A lone tryptophan, set in a helix just after a pair of aspartates, marks one edge of the binding site on this acyl carrier protein from Streptomycetaceae. The site also takes in the protein's N-terminus, its first helix and part of a helix near the C-terminus. The binder is an antibody Fv.

Target sequence: MTTTRYAHLTHRLVHKFQVDPAVIHPEASLSDLELDSLAVVELTMTLQDDWGISLDNSETPPGTTLSQLLSMAAQAPPLNP

Starting design: VH: EVQLQQSGAELVKPGASVKLSCKASGYTSTVQDLYWVKQRPGQGPEWIGEIDNLLGLLKFNEKFKSKATLTVDKSSSTAYIQLSSLTSEDSAVYYCSSVELNPPLVSLTDYWGQGTTLTVSS VL: DVVMTQTPKFLLVSAGDRVTITCKASQSISDFLAWYQQKPGQSPKLLIYYADVRYTGVPDRFTGSGYGTDFTFTISAVQAEDLAVYFCQQQRSDPPTFGGGTKLEIK

Backbone model:
């Protein structure tokens, strides 16, 4: 996973999900960012569109960290062109 | 603050191999990657591949997968690109480049080495 | 690979002119588009990322816009120090690919 994907993820978290930038770091979990289950679904869909990949929402429990999410994205199959 | 110091110009014969280096210093975070770019005169730059520090992943442009090998020596903070079976098509300037996120890990900083000119004599 | 078609290839303008450069992607790249400036004998420098976000220290006269496949880079009032080659780069799909470049010359 490139640093540009992490940077873009944090840009979405701040601007679309209004997460406080001060709590964003690679080891922060989705629950640490105070994202509820609906927000996590919306985040996953946003990243699928942004990165052209297919993510499985059942693989993103509240304890999932941002680095784990990026690792999942790096291994994810492409979303159909 | 981050400096990417690349090795000097190379003049090599066709069929040989060459190893170019990029020494990095001054990083303030662990969220960075380092990638290589080939630039020939009159052509757009081409991304060769990268190694990211956060996940330790190596990615290649398929065009270069049999031509280039990317490695890192963490003890010297030096990245390497080895180019094999050189032809005149490999004559170019090669850059290393890095993107770093700075605390609170949302500020992006972009760094480039000075470039290394490789000339493959015909 | 995503092909980036950059136009024009050359511009000769006067100081103070407005410059517009476009990049068109062969498939959607969302807003994952960067603009670089490369002055003669120098390494590239980042000007714009995410299509419209100005990199730190980049003057206000440099702006970017676009989403999907069509992207525009503008210099609102060109200065002599802006003599360079400008490149776009898509960063959504591996491999990240560059446009062919636009050489900007000032009369």
């Amino acid at each position: 996973m490139t640093t540009t994907r992490y940077a873009h993820l944090t840009h979405r978290l701040v601007h679309k999900f209004q997460v406080d930038p001060a709590v964003i770091h690679p080891e922060a979990s989705l629950s640490d960012l105070e994202l509820d289950s609906l927000a996590v679904v919306e985040l996953t869909m946003t990243l699928q569109d942004d990165w052209g990949i297919s993510l499985d929402n059942s693989e993103t429990p509240p304890g999932t960290t941002l680095s784990q999410l990026l690792s999942m994205a790096a291994q994810a199959p492409p979303l159909n062109p | 603050e981050v400096q990417l110091q690349q090795s000097g110009a190379e003049l090599v014969k066709p069929g040989a191999s060459v190893k170019l280096s990029c020494k990095a210093s001054g990083y303030t975070s662990t969220v960075q990657d380092l990638y290589w770019v080939k630039q020939r005169p009159g052509q757009g730059p081409e991304w060769i591949g990268e190694i990211d520090n956060l996940l330790g992943l190596l990615k290649f442009n398929e065009k270069f997968k049999s031509k280039a090998t990317l490695t890192v020596d963490k003890s010297s903070s030096t990245a390497y690109i080895q180019l094999s079976s050189l032809t005149s098509e490999d004559s170019a300037v090669y850059y290393c480049s890095s993107v770093e996120l700075n605390p609170p890990l949302v500020s992006l900083t972009d760094y480039w080495g000075q470039g290394t000119t490789l000339t493959v004599s015909s | 690979d995503v092909v980036m078609t950059q136009t024009p290839k050359f511009l000769l303008v006067s100081a103070g002119d407005r410059v517009t450069i476009t990049c068109k992607a062969s498939q959607s790249i969302s807003d994952f588009l960067a603009w670089y400036q490369q002055k003669p004998g120098q390494s590239p420098k980042l000007l714009i990322y995410y299509a419209d976000v100005r990199y730190t220290g980049v003057p206000d006269r440099f702006t970017g816009s676009g989403y999907g496949t069509d992207f525009t880079f503008t210099i609102s009032a060109v200065q002599a120090e802006d003599l360079a080659v400008y490149f776009c780069q898509q960063q959504r799909s591996d491999p990240p690919t560059f446009g062919g470049g636009t050489k900007l010359e000032i009369k």

All structures and outcomes here are computed rather than measured. Numbering runs sequentially along each chain, not by an antibody scheme. Each variant is built on the reference, the best design so far, and compared with it. Binder residues are labelled heavy-chain or light-chain.

## Variant 1: heavy-chain position 28

The outcome of heavy-chain T28I is a predicted loss of binding. This CDR-H1 threonine has no lasting contact with the target, yet with isoleucine the model cannot place the binder reliably. The contacts offer no explanation, and the starting design remains the reference.

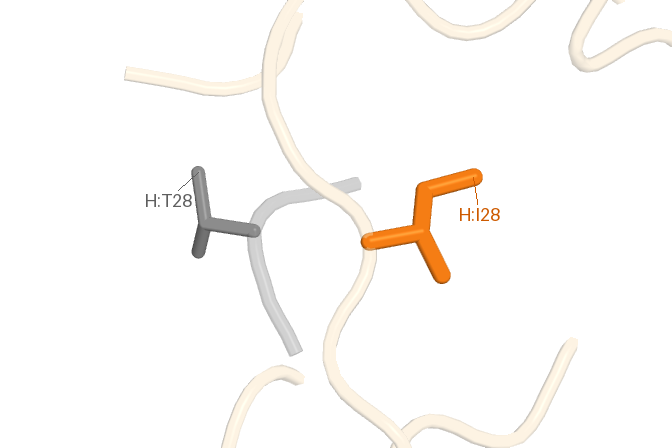
Heavy-chain T28I, with the old side chain gray and the new one orange; target residues, blue in these close-ups, are too distant to appear here. Dashes in these pictures mark polar contacts in a single prediction; the discussion ignores those that don't recur across predictions.

## Variant 2: heavy-chain position 33

Heavy-chain D33T on the target: probable severe impairment. The CDR-H1 aspartate hydrogen-bonds with target T3, using the backbones of both residues. With threonine, no dependable binding mode emerges. A carboxylate is well suited to accepting bonds from the exposed amides at the start of a helix, and a short, neutral threonine is probably a poor substitute.

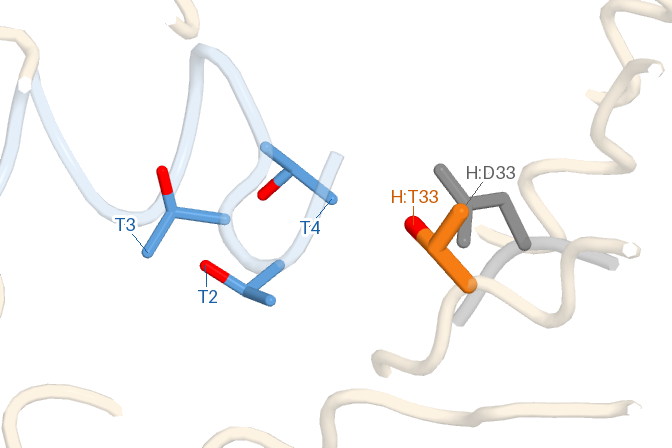
Heavy-chain D33T beside target T2, T3 and T4.

## Variant 3: edits in both chains

The variant with heavy-chain D33A and light-chain F32Y and Y50S is predicted to lose much of its affinity. In the reference, heavy-chain D33 bonds to target T3, and light-chain F32 rests against target H8, D50 and the tryptophan, W51. Light-chain Y50 bonds to the backbone of target A7 and H8 and lies against H8 and H11. The new complex is too uncertain to interpret, although losing the aspartate could be enough, given variant 2.

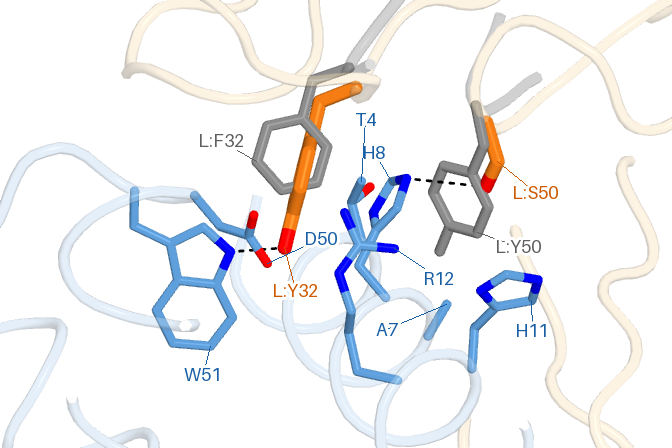
Light-chain F32Y and Y50S near target H8, H11, D50 and W51.

## Variant 4: heavy-chain position 101

The outcome of heavy-chain L101Y is no real change in predicted binding. The CDR-H3 leucine lies along the target's first helix, against T3, Y6 and A7. Tyrosine keeps Y6 and A7 but trades T3 for T10. There seems to be room for a ring, with no net benefit from this one, so the reference stands.

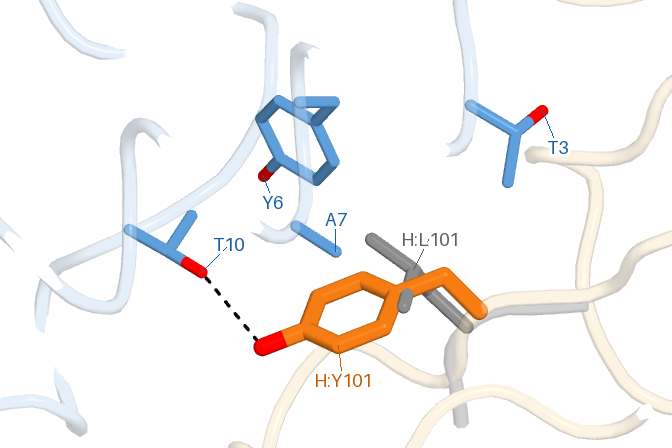
Heavy-chain L101Y alongside target T3, Y6, A7 and T10.

## Variant 5: CDR-H2 and CDR-L1

Heavy-chain L54M and L55F with light-chain F32Y on the target: probable major impairment. Heavy-chain L54 normally meets target P26, heavy-chain L55 meets target L70 and S71, and light-chain F32 meets target H8, D50 and W51. The model finds no convincing arrangement for the variant. Light-chain F32Y has now appeared in two large predicted losses, but never alone, so it cannot take the blame.

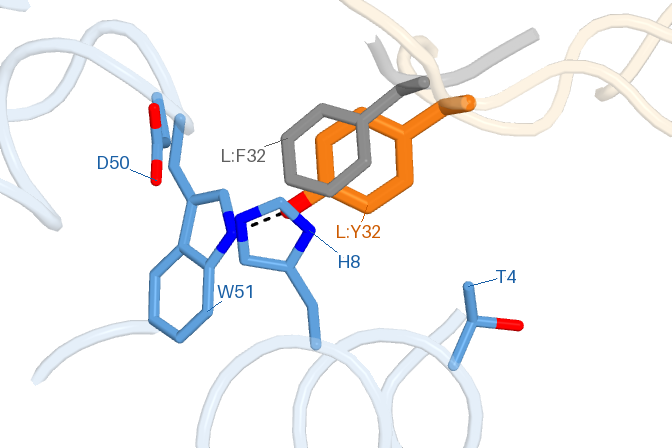
Light-chain F32Y among target T4, H8, D50 and W51.

## Variant 6: light-chain position 94

The light-chain D94Y variant is predicted to gain affinity. The CDR-L3 aspartate has no regular partner, whereas tyrosine lies against target M1 and hydrogen-bonds to its backbone. Heavy-chain D33 and E50 also gain bonds to that backbone, and heavy-chain D33 settles against target T2.

Heavy-chain K59 no longer sits near the like charge of target R5, while light-chain Y50 stops packing against target H8. The tyrosine probably helps by giving the target's N-terminus both a surface to rest on and a polar partner. This variant becomes the reference.

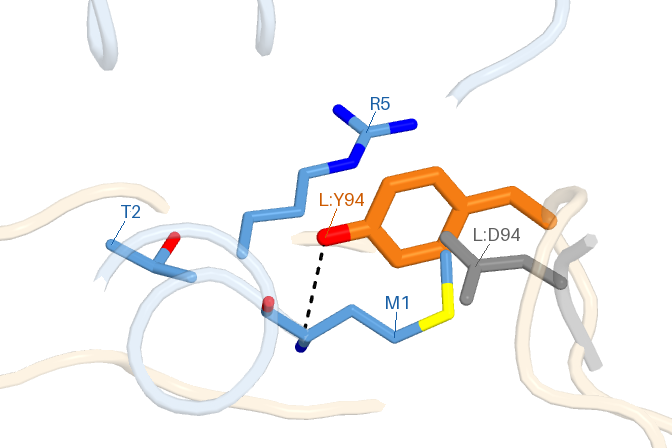
Light-chain D94Y beside target M1, T2 and R5.

## Variant 7: heavy-chain position 32

The outcome of heavy-chain Q32E is a large predicted loss of binding. The glutamine only grazes target T3, and with glutamate the binder's placement becomes uncertain. So light a contact does not explain the result, though an extra negative charge next to heavy-chain D33 may unsettle CDR-H1.

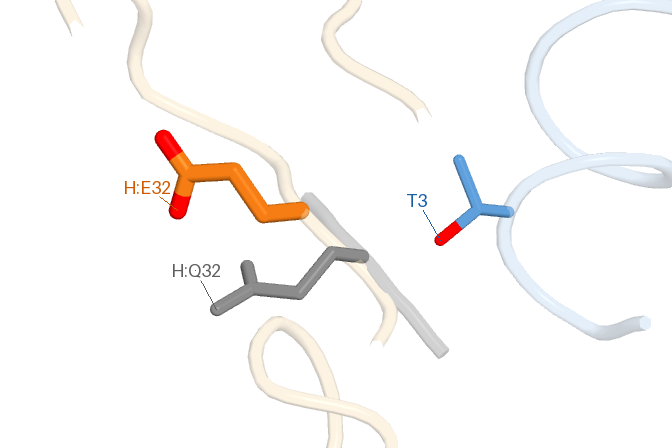
Heavy-chain Q32E near target T3.

## Variant 8: asparagine at heavy-chain 54

Heavy-chain L54N on the target: probable strong impairment. The CDR-H2 leucine leans on target P26, in a loop, and the asparagine variant yields no trustworthy complex. A proline ring offers mostly nonpolar surface, which a polar amide would be expected to match poorly.

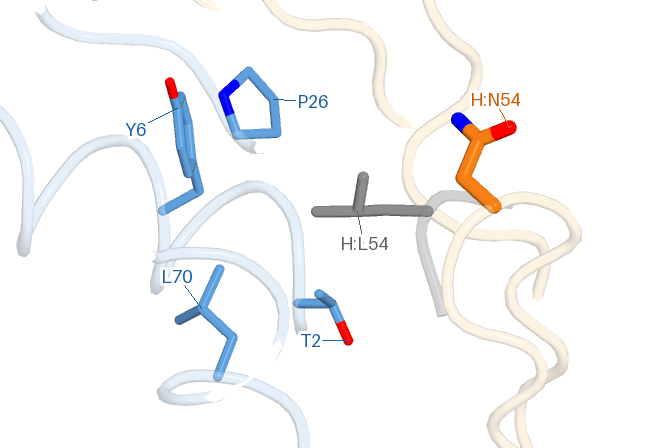
Heavy-chain L54N near target T2, Y6, P26 and L70.

## Variant 9: glycine at heavy-chain 54

The heavy-chain L54G variant is predicted to lose a great deal of affinity. Glycine removes the side chain that covers target P26, and again the model cannot settle on a complex. Together with asparagine, this suggests a need for nonpolar bulk, although glycine may also loosen the loop.

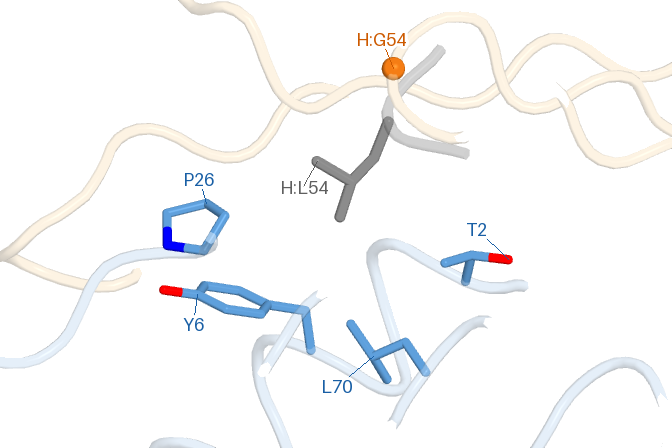
Heavy-chain L54G near target T2, Y6, P26 and L70.

## Variant 10: light-chain positions 32, 92 and 93

The outcome of light-chain F32L, R92S and S93N is a large predicted gain in binding. Light-chain L32 keeps the phenylalanine's contacts with target H8 and D50 but leaves W51. At light-chain 92, arginine bonds to the backbone of target D49 and D50 and lies against W51. Serine keeps the D50 bond and adds one from its own backbone to target R5. Light-chain N93 only brushes target M1, as the serine did, along with W51 and G52.

Elsewhere, light-chain S30 gains a bond to target D50 and heavy-chain Q32 one to target T3, while light-chain Y50 loses one to target T4. Smaller side chains may let the partners fit together better, but this variant cannot apportion the credit. All three edits enter the reference.

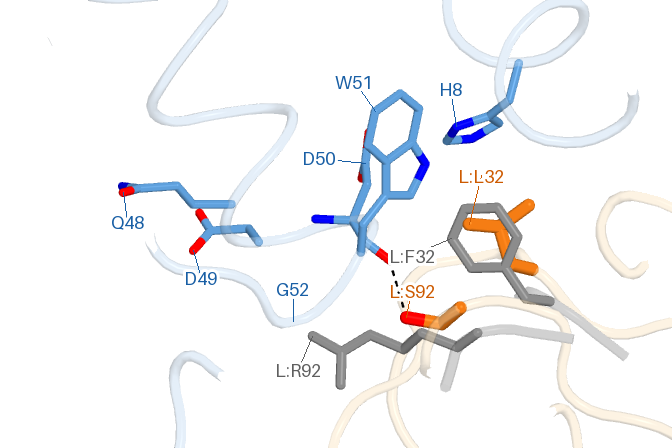
Light-chain R92S and F32L near target H8, D49, D50 and W51.

## Variant 11: light-chain position 92

Light-chain S92R on the target: probable impairment. The restored arginine again reaches the backbone of target D49 and lies against D50 and W51, but the serine's bond to target R5 is gone. Light-chain L32 loses touch with target D50, and the bond from light-chain S30 shifts to that residue's backbone.

Reverting one edit isolates its contribution, so serine probably supplies part of the preceding gain. Even near two target aspartates, a long basic residue need not beat a small polar one. The serine stays.

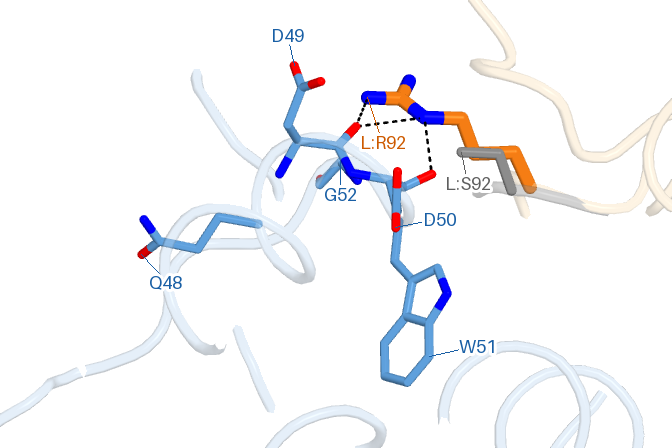
Light-chain S92R beside target D49, D50 and W51.

## Variant 12: heavy-chain positions 54, 57 and 108

The variant with heavy-chain L54V, L57F and L108N is predicted to lose affinity. Heavy-chain V54 keeps the contact that leucine now makes with target T2 but falls short of P26. Heavy-chain F57 rests on target A74, which leucine only skims, and heavy-chain N108 meets target A7 as leucine does. Uncovering P26 is a plausible cause, in line with variants 8 and 9, but the edits are not separated.

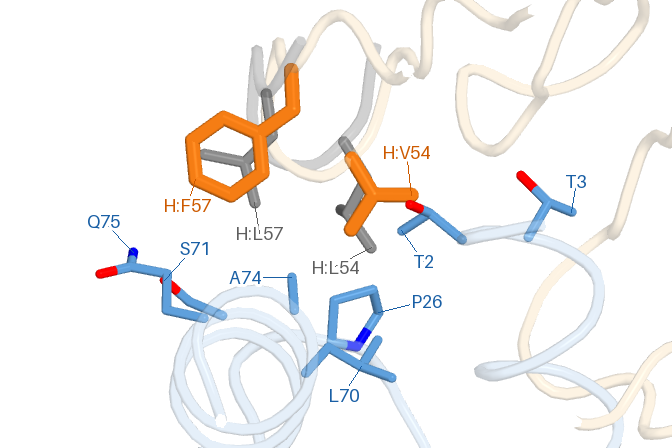
Heavy-chain L54V and L57F near target T2, P26, A74 and Q75.

## Variant 13: heavy-chain position 31

The outcome of heavy-chain V31F is essentially unchanged predicted binding. Valine sits against target T3, while the longer phenylalanine reaches target P26 instead. One packing contact appears to offset the other, and the reference keeps valine.

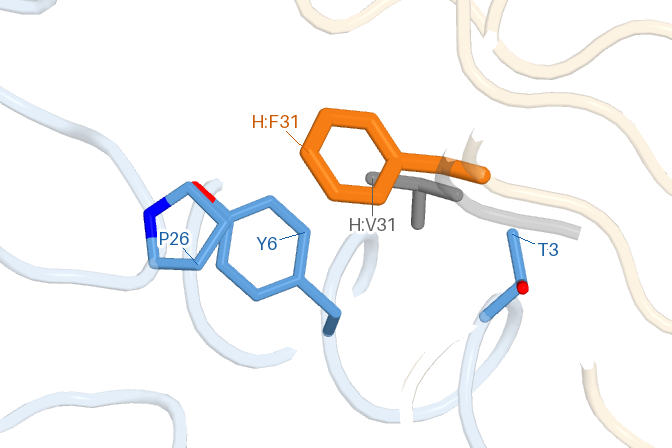
Heavy-chain V31F among target T3, Y6 and P26.

## Variant 14: CDR-H2, CDR-H3 and CDR-L3

Heavy-chain L57E and V99L with light-chain S92Q on the target: probable severe impairment. Heavy-chain E57 adds a bond to target Q75, and heavy-chain L99 meets target T3 just as valine does. Light-chain Q92 retains the serine's bonds and also presses on target D50 and W51.

However, light-chain L32 loses target D50, and light-chain Y94 loses target R5. The first of these also occurs with arginine at light-chain 92, hinting at crowding, but the contacts hardly account for so large a drop.

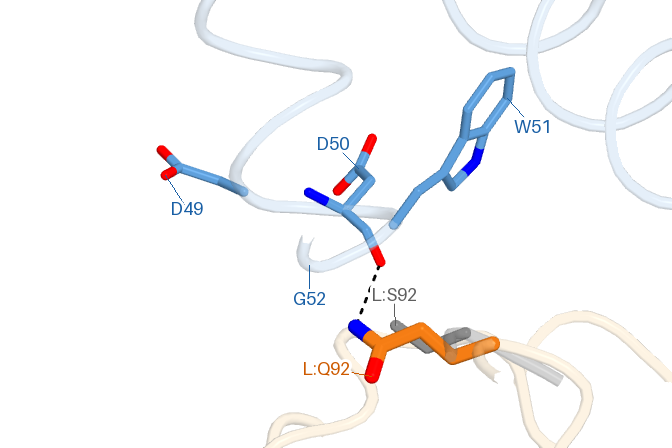
Light-chain S92Q beside target D49, D50 and W51.

## Variant 15: CDR-H3, CDR-L1 and CDR-L2

The variant with heavy-chain L101F and P103A and light-chain S30K and Y50I is predicted to gain affinity. Heavy-chain F101 extends the leucine's packing on target Y6 and A7 to T10. Heavy-chain A103 keeps the proline's contact with target Y6 and exchanges P26 for I24, while nearby heavy-chain V106 moves from target T10 to P21.

Light-chain K30 gives up the serine's bonds to target R12 and D50 for a salt bridge with D49. Light-chain I50 drops the tyrosine's bond to the backbone of target H8 but lies against both H8 and H11. Charge pairing and broader nonpolar coverage of the first helix may both help, though no edit is tested alone. All four join the reference.

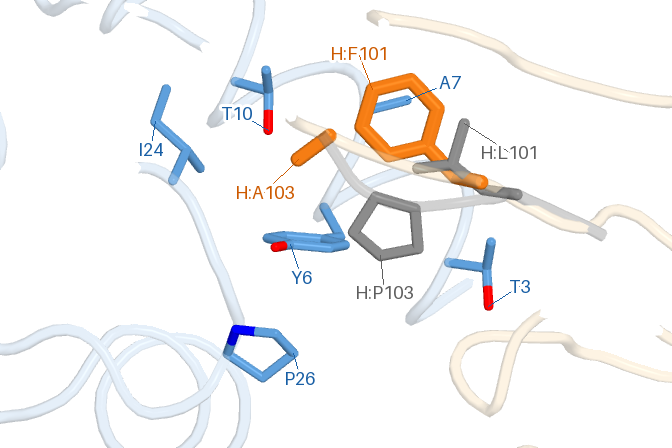
Heavy-chain L101F and P103A near target Y6, A7, T10, I24 and P26.

## Variant 16: CDR-H1, CDR-L2 and CDR-L3

The outcome of heavy-chain D33M and Y35Q with light-chain I50L and S92Y is a large predicted loss of binding. Heavy-chain D33 by now holds target T2 and T3 through a web of hydrogen bonds, and methionine retains only packing on T3. Heavy-chain 35 has no consistent partner before or after, and light-chain L50 preserves the contacts with target H8 and H11. Light-chain Y92 rests on target D50 and W51 but loses the serine's bond to D50. Earlier variants make heavy-chain 33 and light-chain 92 the likeliest causes.

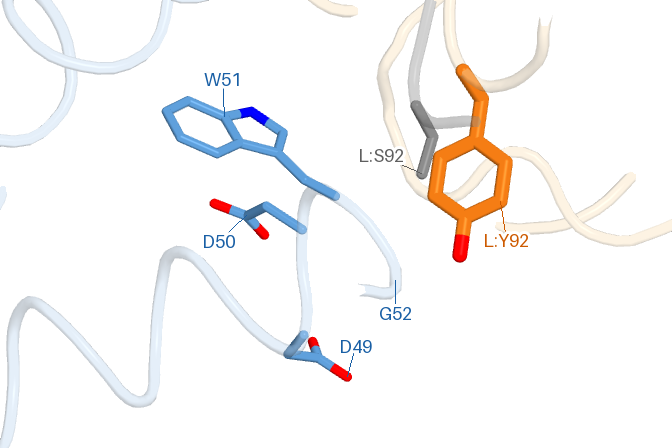
Light-chain S92Y beside target D49, D50 and W51.

## Variant 17: phenylalanine at heavy-chain 54

Heavy-chain L54F on the target: probably a wash. Phenylalanine still covers target P26 and exchanges T2 for S67, while heavy-chain L55 loses target L70. This supports the idea that the position needs a nonpolar group able to reach the proline, with no reward for further size. Leucine stays.

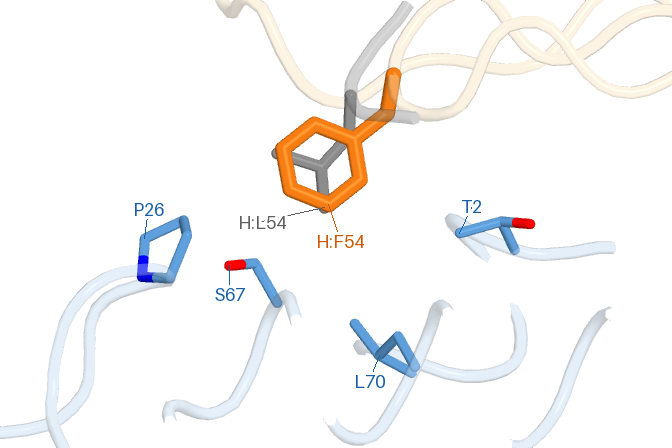
Heavy-chain L54F among target T2, P26, S67 and L70.

## Variant 18: heavy-chain positions 33, 50 and 101

The variant with heavy-chain D33W, E50I and F101W is predicted to lose affinity heavily. Heavy-chain W33 touches target T2 but makes none of the aspartate's bonds. Heavy-chain I50 replaces the glutamate's bond to the backbone of target M1 with packing alone, and heavy-chain V31 and Q32 also lose their hold on target T3.

Heavy-chain W101 keeps the phenylalanine's contacts and adds a bond to target T10. The damage therefore probably comes from removing the carboxylates around the target's N-terminus. The reference is unchanged.

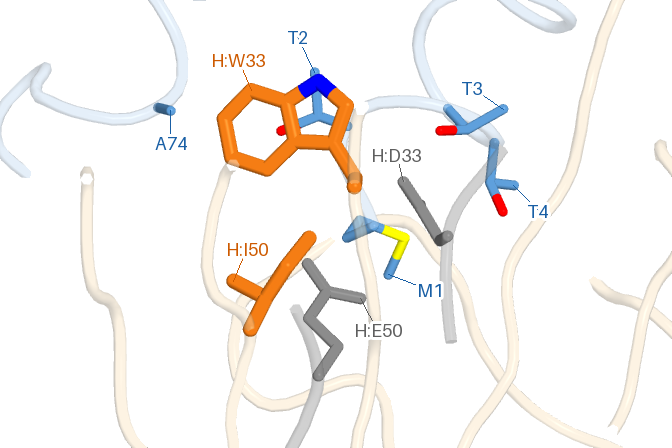
Heavy-chain D33W and E50I near target M1, T2, T3 and T4.

## What the predictions favor

The best design is variant 15, whose interface is modelled with confidence and whose predicted binding is far better than the start's. It carries heavy-chain L101F and P103A, and light-chain S30K, F32L, Y50I, R92S, S93N and D94Y.

Final design: VH: EVQLQQSGAELVKPGASVKLSCKASGYTSTVQDLYWVKQRPGQGPEWIGEIDNLLGLLKFNEKFKSKATLTVDKSSSTAYIQLSSLTSEDSAVYYCSSVEFNAPLVSLTDYWGQGTTLTVSS VL: DVVMTQTPKFLLVSAGDRVTITCKASQSIKDLLAWYQQKPGQSPKLLIYIADVRYTGVPDRFTGSGYGTDFTFTISAVQAEDLAVYFCQQQSNYPPTFGGGTKLEIK

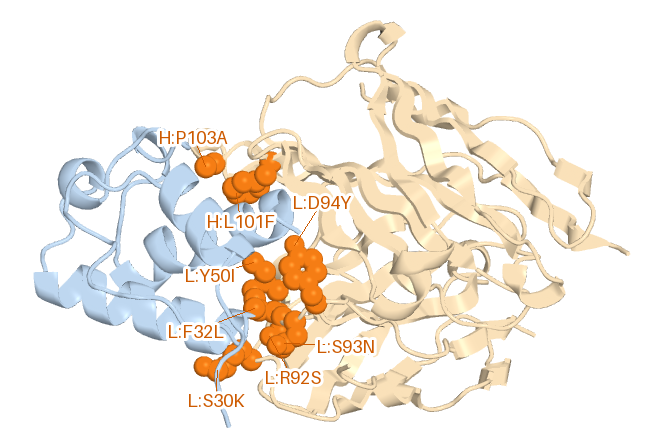
The final complex, with the target pale blue, the binder pale orange and side chains that differ from the start shown as orange spheres.

At target M1, T2 and T3, the predictions favor hydrogen-bonding partners: aspartate at heavy-chain 33, supported by heavy-chain E50 and D52, and tyrosine at light-chain 94. Target P26 suits leucine or phenylalanine at heavy-chain 54, with heavy-chain L55 alongside on target L70 and S71.

Along the first helix, the favored design puts a ring at heavy-chain 101 against target Y6, A7 and T10, and aliphatic residues at light-chain 32 and 50 against target H8 and H11. It pairs light-chain K30 with target D49 and light-chain D31 with target R12. Beside target D50 and W51, a small serine at light-chain 92 fares best, and packing on the tryptophan itself appears dispensable.

The predictions argue against replacing heavy-chain D33, placing glutamate at heavy-chain 32, putting a small or polar residue at heavy-chain 54, or adding bulk at light-chain 92.